Side chains at the interface between an antibody and a DGC domain protein

An aspartate on a loop of the target, a DGC domain protein, lies against the antibody's heavy-chain CDR-H3. It belongs to a site that includes several other acidic residues, along with valines, lysines and accessible backbone.

The target sequence is: MTDNNCCCSSVVGIFPCSGGSNVGQLANQAAIEMTKNGKGNMMCTVGIGGRIAGLMKSAEGVDEIVAIDGCPLNCAKKTLKNAGIDVNEHVIITELGIKKNKDLDLKQEQVNEVLEKINS

The starting antibody Fv is: VH: EVQLLESGGGLVQPGGSLRLSCAASGFTGDLPYMSWVRQAPGKGLEWVSSISGDGGYIYYADSVKGRFTISRDNSKNTLYLQMNSLRAEDTAVYYCARLGLRESDTSDENHVWGQGTTVTVSS VL: QAVLTQPASLSASPGASASLTCTLRSGISVEYKRIYWYQQKPGSPPQYLLRYSSDSKKQQGSGVPSRFSGSKDASANAGILLISGLQSEDEADYYCMIARNGEIVFGGGTKLTVL

The two are predicted to dock like this:
Amino acid sequence: MTDNNCCCSSVVGIFPCSGGSNVGQLANQAAIEMTKNGKGNMMCTVGIGGRIAGLMKSAEGVDEIVAIDGCPLNCAKKTLKNAGIDVNEHVIITELGIKKNKDLDLKQEQVNEVLEKINS
Amino acid sequence: EVQLLESGGGLVQPGGSLRLSCAASGFTGDLPYMSWVRQAPGKGLEWVSSISGDGGYIYYADSVKGRFTISRDNSKNTLYLQMNSLRAEDTAVYYCARLGLRESDTSDENHVWGQGTTVTVSS
Amino acid sequence: QAVLTQPASLSASPGASASLTCTLRSGISVEYKRIYWYQQKPGSPPQYLLRYSSDSKKQQGSGVPSRFSGSKDASANAGILLISGLQSEDEADYYCMIARNGEIVFGGGTKLTVL
Repeated sequence: MTDNNCCCSSVVGIFPCSGGSNVGQLANQAAIEMTKNGKGNMMCTVGIGGRIAGLMKSAEGVDEIVAIDGCPLNCAKKTLKNAGIDVNEHVIITELGIKKNKDLDLKQEQVNEVLEKINS
Repeated sequence: EVQLLESGGGLVQPGGSLRLSCAASGFTGDLPYMSWVRQAPGKGLEWVSSISGDGGYIYYADSVKGRFTISRDNSKNTLYLQMNSLRAEDTAVYYCARLGLRESDTSDENHVWGQGTTVTVSS
Repeated sequence: QAVLTQPASLSASPGASASLTCTLRSGISVEYKRIYWYQQKPGSPPQYLLRYSSDSKKQQGSGVPSRFSGSKDASANAGILLISGLQSEDEADYYCMIARNGEIVFGGGTKLTVL
């Protein structure tokens, strides 16, 4: 059985903003779905912010860094940049045409739309 | 220092199967992301498939999904490409490559191509 | 629309410069992409030349002459390989490449002729 938790073998590291808005949660859910679909490995953005040594090493060991932010505040991207980690792909959910609000009840149709646009 | 040598190419009929091997030497420590890239006669480079160091992540070009299977045996430092249901358009030189995608991949050993092995699919 | 578009051919005189472009498809920003460049001569495998993300995030193969350099043109959404002081041995096919969501995409290649 392949151990997807091995930090040294991940190809795509996915770092979501997991903020308290619909778009922040869509960013988080997109990372979950990409991981479940074998596209990459969702990693801990908060751990990068905290400079947690093992999580930093995991991020440095991936081939591609994908940051997914809910809105243009760019919390995930800035967290990575402040830790000295450049992103290779940056997704902003509101720039995909989804308006920010505080509704945390995500609709599967929006999750699917986000995933399709990331893959396009 | 890092060397990649492909083998297993040959002439095969449409619908047939072939297994390519890539013997790697000089790798130390890390289990690198490895790729197969092909080039049809007179054409450009086409990525075929890649596999993570521990084999946990596998990626295929749409043109080969369902027909080709990439694998590796790290105890033998060998990468494989099992090609089934071969078609004329699969005719190409097949390269094994370490493409060096990480920011830290800054030495020549991270950017290595084999010499290629030729696959010809014709009746 | 192809993910990466390169002109099929380009000609330039010895001693001149050649600017080879690699244009990314609309919706994929060159700003975030590390652009890899390869040279291929007839009968040989591709050889890595260099990669470019920014002037502070670039790397060149150890045997690659300094007259080869990478850059980006943000207004054209393109990576650029500049070859200055062209020599006859620079006549080759040139490919750009990016990694995208775990997959690899090559451009169609540019045949550079040195006349």

All structures and effects here are computed, so each verdict comes from a prediction and none from an experiment. Residues are numbered sequentially along each chain, not by an antibody scheme. Each step compares one mutation with the parent sequence, the best design up to that point.

Problem: Light-chain CDR-L1 takes R to E at position 34. Which is predicted to bind more tightly, the variant or the parent sequence?

Solution: The parent sequence, so R34 stays. This arginine only grazes target D63 and N88, yet the variant has no reliably modelled pose. A likely reason is that glutamate brings a negative charge toward target D63.

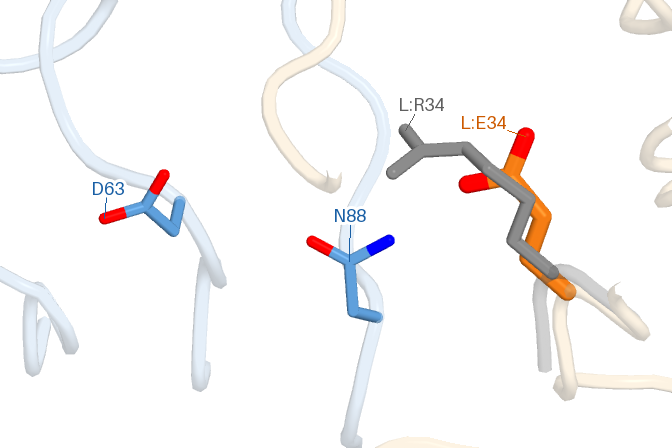
R to E at light-chain position 34 is overlaid on the parent pose, with the old side chain gray, the new one orange, and target D63 and N88 blue. Each close-up shows one of several predicted models, with close polar atoms joined by dashes; the description keeps to bonds found in a majority of the models.

Problem: Might R to L at position 102, in heavy-chain CDR-H3, be expected to weaken binding?

Solution: Yes, poorer binding is expected, and R102 stays. The arginine rests against target G61 and D63, while the leucine variant cannot be placed with confidence. Leucine is shorter and uncharged, which probably suits this acidic spot less well.

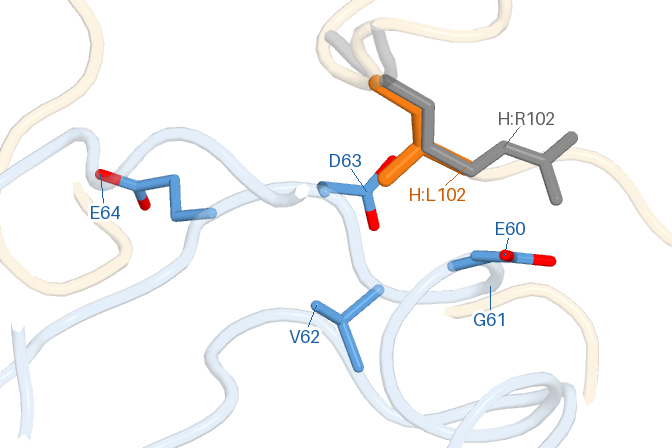
R to L at heavy-chain position 102 is overlaid on the parent pose beside target G61, D63 and E64.

Problem: With Y to D at position 33, in heavy-chain CDR-H1, which way does predicted binding move?

Solution: Downward, so the mutation is dropped. The tyrosine lies against target V11, and the variant's pose is uncertain. Aspartate offers valine little nonpolar surface and may also repel nearby target D63.

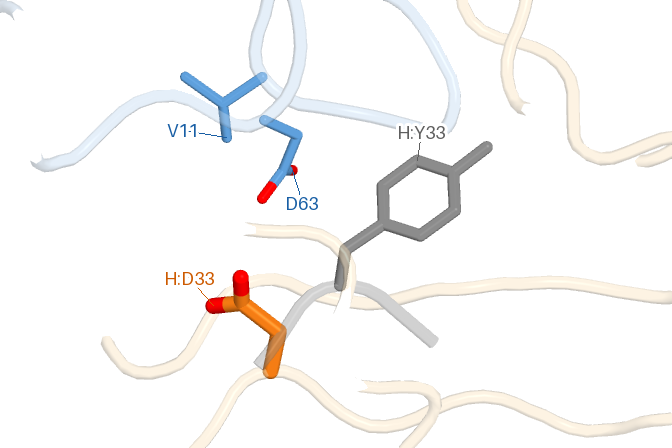
Y to D at heavy-chain position 33 is shown with target V11 and D63.

Problem: Would you expect K to R at position 33, in light-chain CDR-L1, to loosen the antibody's hold?

Solution: Yes, the predicted hold loosens, and K33 stays. The lysine forms a salt bridge with target E89. Arginine keeps the charge, so its longer reach or broader tip may be the difficulty, but there is no dependable pose to confirm this.

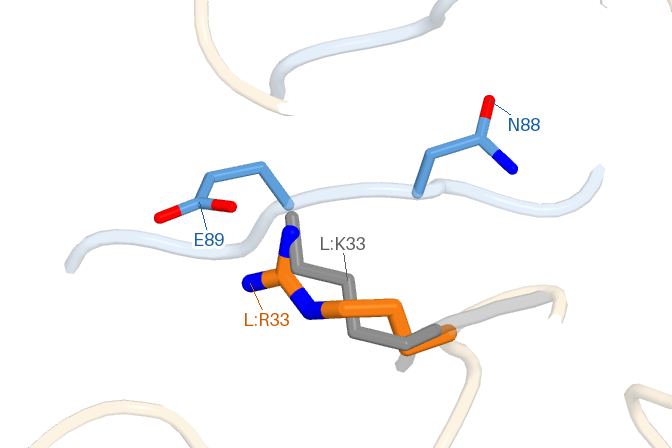
K to R at light-chain position 33 is overlaid on the parent pose beside target N88 and E89.

Problem: Compare Y to A at position 32, in light-chain CDR-L1, with the parent sequence. Which should bind more tightly?

Solution: The prediction favors the parent sequence, which is kept. The tyrosine hydrogen bonds to target K77 and H90 and sits against V87, N88 and H90. Alanine lacks both ring and hydroxyl, which plausibly explains why the variant has no clear placement.

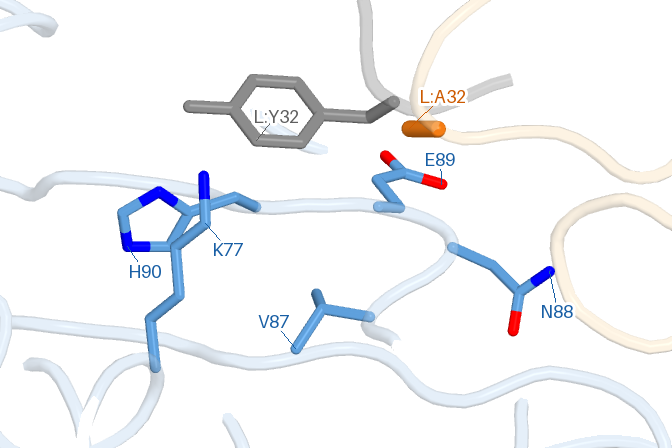
Y to A at light-chain position 32 is shown with target K77, V87, N88 and H90.

Problem: Might Y to R at position 33 of the heavy chain be expected to weaken binding?

Solution: No, far better binding is predicted, and R33 enters the parent sequence. Arginine keeps the tyrosine's contact with target V11 and adds a salt bridge to D63. Light-chain R34 gains a hydrogen bond to that aspartate's backbone, heavy-chain R102 loses its contact with it, and heavy-chain D105 no longer holds a like charge close by. Since aspartate at position 33 fares worse and arginine far better, charge pairing is the likely cause.

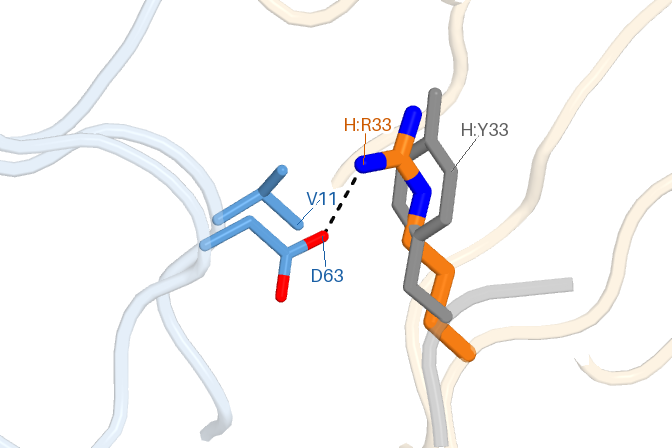
Y to R at heavy-chain position 33 is shown with target V11 and D63.

Problem: For S to Y at position 53, in light-chain CDR-L2, what is the direction of any change in binding?

Solution: Upward: predicted binding improves, and Y53 is carried forward. Serine makes no consistent contact, whereas tyrosine leans on target D86 and hydrogen bonds to the backbone of V87. The larger side chain appears to span a gap to this target loop.

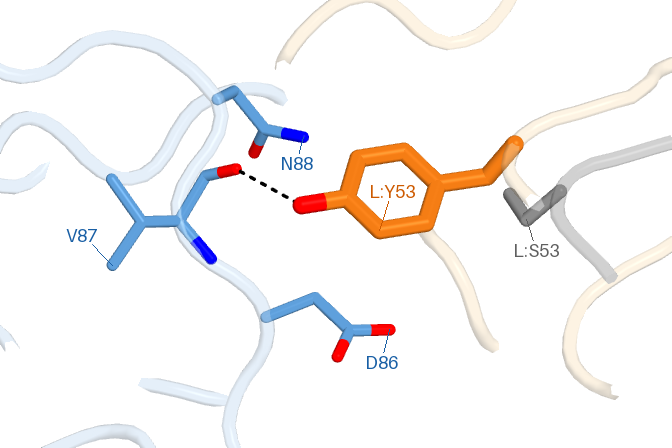
S to Y at light-chain position 53 is shown with target D86, V87 and N88.

Problem: Would you expect N to L at position 101, in light-chain CDR-L3, to loosen the hold?

Solution: No, the modelled hold tightens greatly, and light-chain L101 joins the parent sequence. Both residues hydrogen bond to target E64 through their backbone, but leucine also meets I118 on a target helix. Neighboring light-chain R100 gains a bond from its backbone to target E64, a salt bridge with E89 and a hydrogen bond to the I118 backbone. The new nonpolar contact may seat the whole loop better.

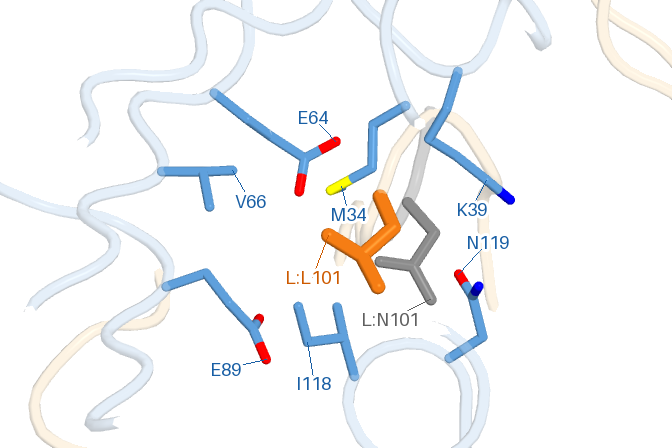
N to L at light-chain position 101 is shown with target residues including E64, E89 and I118.

Problem: Heavy-chain CDR-H3 takes E to D at position 103. Which is predicted to bind more tightly, the variant or the parent sequence?

Solution: Neither; they look equivalent, and E103 stays. Both side chains put a negative charge near target D86, so shortening the residue apparently leaves that mismatch as it is.

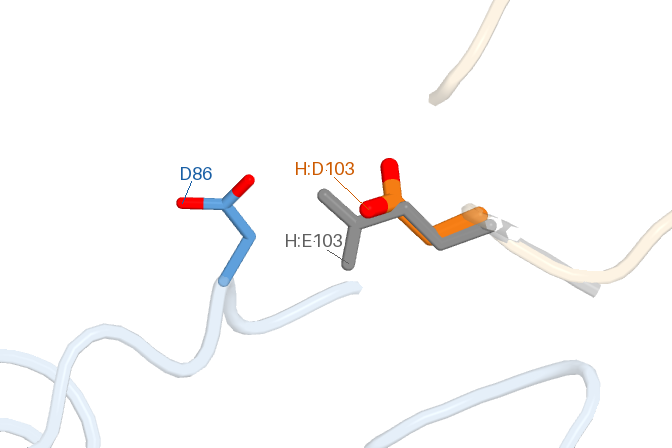
E to D at heavy-chain position 103 is shown with target D86.

Problem: Might G to R at position 102, in light-chain CDR-L3, be expected to weaken binding?

Solution: Yes, far poorer binding is expected, and G102 stays. The glycine's backbone hydrogen bonds to target E64, and the variant yields no trustworthy pose. Although arginine's charge complements glutamate, there may be no room for it, or the loop may need a shape that glycine adopts more easily.

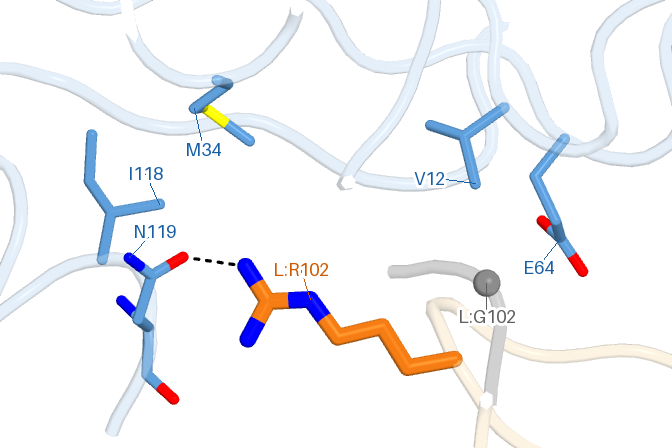
G to R at light-chain position 102 is shown with target V12, M34, E64, I118 and N119.

Problem: With R to H at position 100, in light-chain CDR-L3, which way does binding move?

Solution: Downward: predicted binding deteriorates, so R100 stays. Arginine forms a salt bridge with target E89, bonds to the backbone of I118 and S120, and reaches E64 through its own backbone. Histidine makes only a hydrogen bond to E89, probably because it is shorter and mostly neutral. New links from light-chain Y32, K33 and L101 to target N88, E64 and K39, respectively, do not seem to compensate.

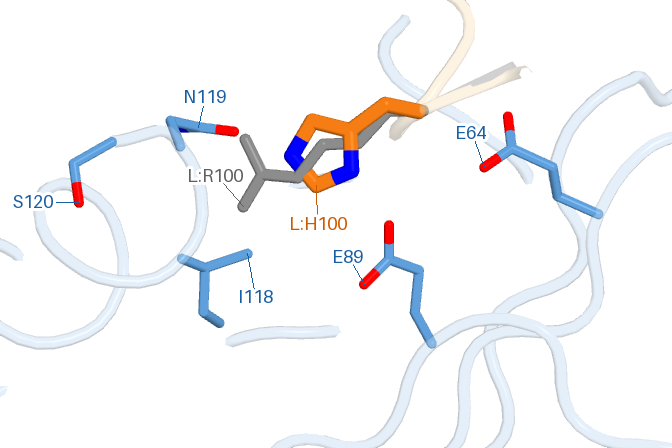
R to H at light-chain position 100 is shown with target E64, E89, I118 and S120.

Problem: Would you expect D to N at position 54, in heavy-chain CDR-H2, to loosen the hold?

Solution: No, the predicted hold is about the same, and D54 stays. In the parent sequence the aspartate just brushes target C8, while asparagine settles against S9. Charge seems to matter little beside these uncharged loop residues.

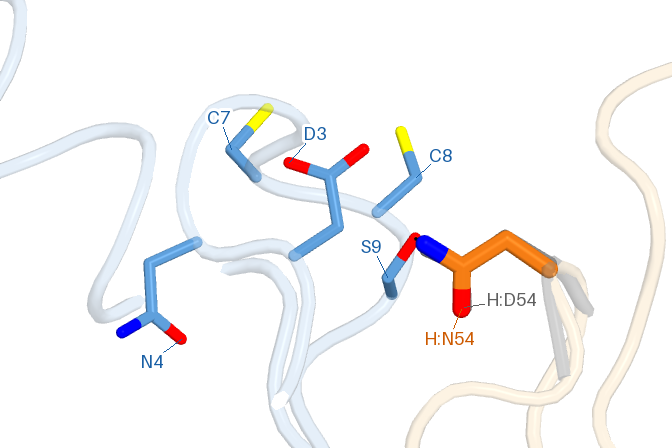
D to N at heavy-chain position 54 is shown with target residues including C7, C8 and S9.

Problem: Compare A to R at position 99, in light-chain CDR-L3, with the parent sequence. Which should bind more tightly?

Solution: The parent sequence, by a wide predicted margin, so A99 stays. Both residues touch target E64, and arginine adds a hydrogen bond to the D63 backbone. Heavy-chain R102 trades its packing against target G61 for a bond to that residue's backbone and a salt bridge with D63, and light-chain L101 gains a bond to target K39. Meanwhile, light-chain R25 loses its bond to target S120, and light-chain Y32 parts from target V87. These contacts do not readily explain so large a drop, though the added bulk may shift the interface.

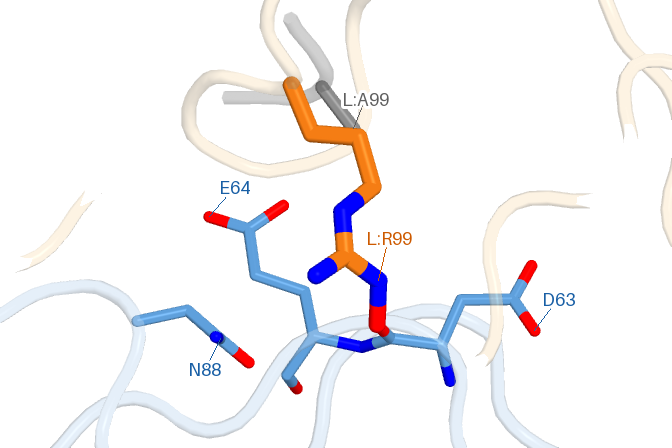
A to R at light-chain position 99 is shown with target D63, E64 and N88.

Problem: Might Y to F at position 53 of the light chain be expected to weaken binding?

Solution: No, similar binding is predicted, and Y53 stays. Phenylalanine still rests on target D86 but loses the hydrogen bond to V87. Elsewhere, heavy-chain D54 bonds to target S9, and light-chain Y32 and L101 bond to target N88 and K39. The ring probably supplies most of the advantage over serine, although these new bonds could mask a cost of losing the hydroxyl.

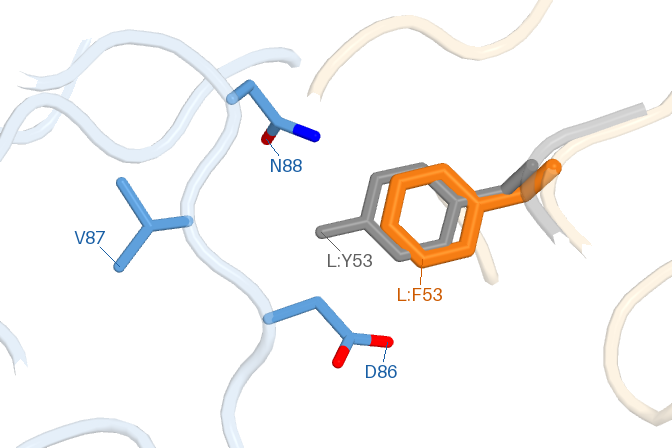
Y to F at light-chain position 53 is shown with target D86, V87 and N88.

The best design combines Y to R at heavy-chain position 33, S to Y at light-chain position 53 and N to L at light-chain position 101. Its interface is confidently modelled, and it is predicted to bind far better than the starting antibody.

Its sequence is: VH: EVQLLESGGGLVQPGGSLRLSCAASGFTGDLPRMSWVRQAPGKGLEWVSSISGDGGYIYYADSVKGRFTISRDNSKNTLYLQMNSLRAEDTAVYYCARLGLRESDTSDENHVWGQGTTVTVSS VL: QAVLTQPASLSASPGASASLTCTLRSGISVEYKRIYWYQQKPGSPPQYLLRYYSDSKKQQGSGVPSRFSGSKDASANAGILLISGLQSEDEADYYCMIARLGEIVFGGGTKLTVL

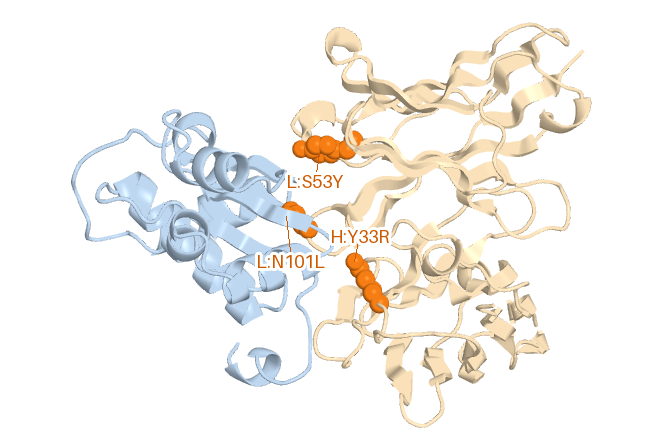
The final complex shows the target in pale blue and the antibody in pale orange, with side chains that differ from the start as orange spheres.

The predictions favor positive side chains placed to meet the target's acids: arginines at heavy-chain 33 and 102 and light-chain 34 around target D63, and light-chain K33 and R100 at target E89. They also favor tyrosine at light-chain 32 against target V87, N88 and H90, an aromatic ring at light-chain 53 against target D86, and leucine at light-chain 101 against target I118. Heavy-chain Y57 and Y59 add contacts around target V11, though no mutation tests them. Heavy-chain 54 and 103 tolerate the conservative mutations tried.

The predictions disfavor adding negative charge or removing positive charge near target D63, and even related side chains substitute poorly at light-chain 33 and 100. Positive charge also has to fit: beside target E64, the small light-chain residues A99 and G102 are strongly favored over arginine.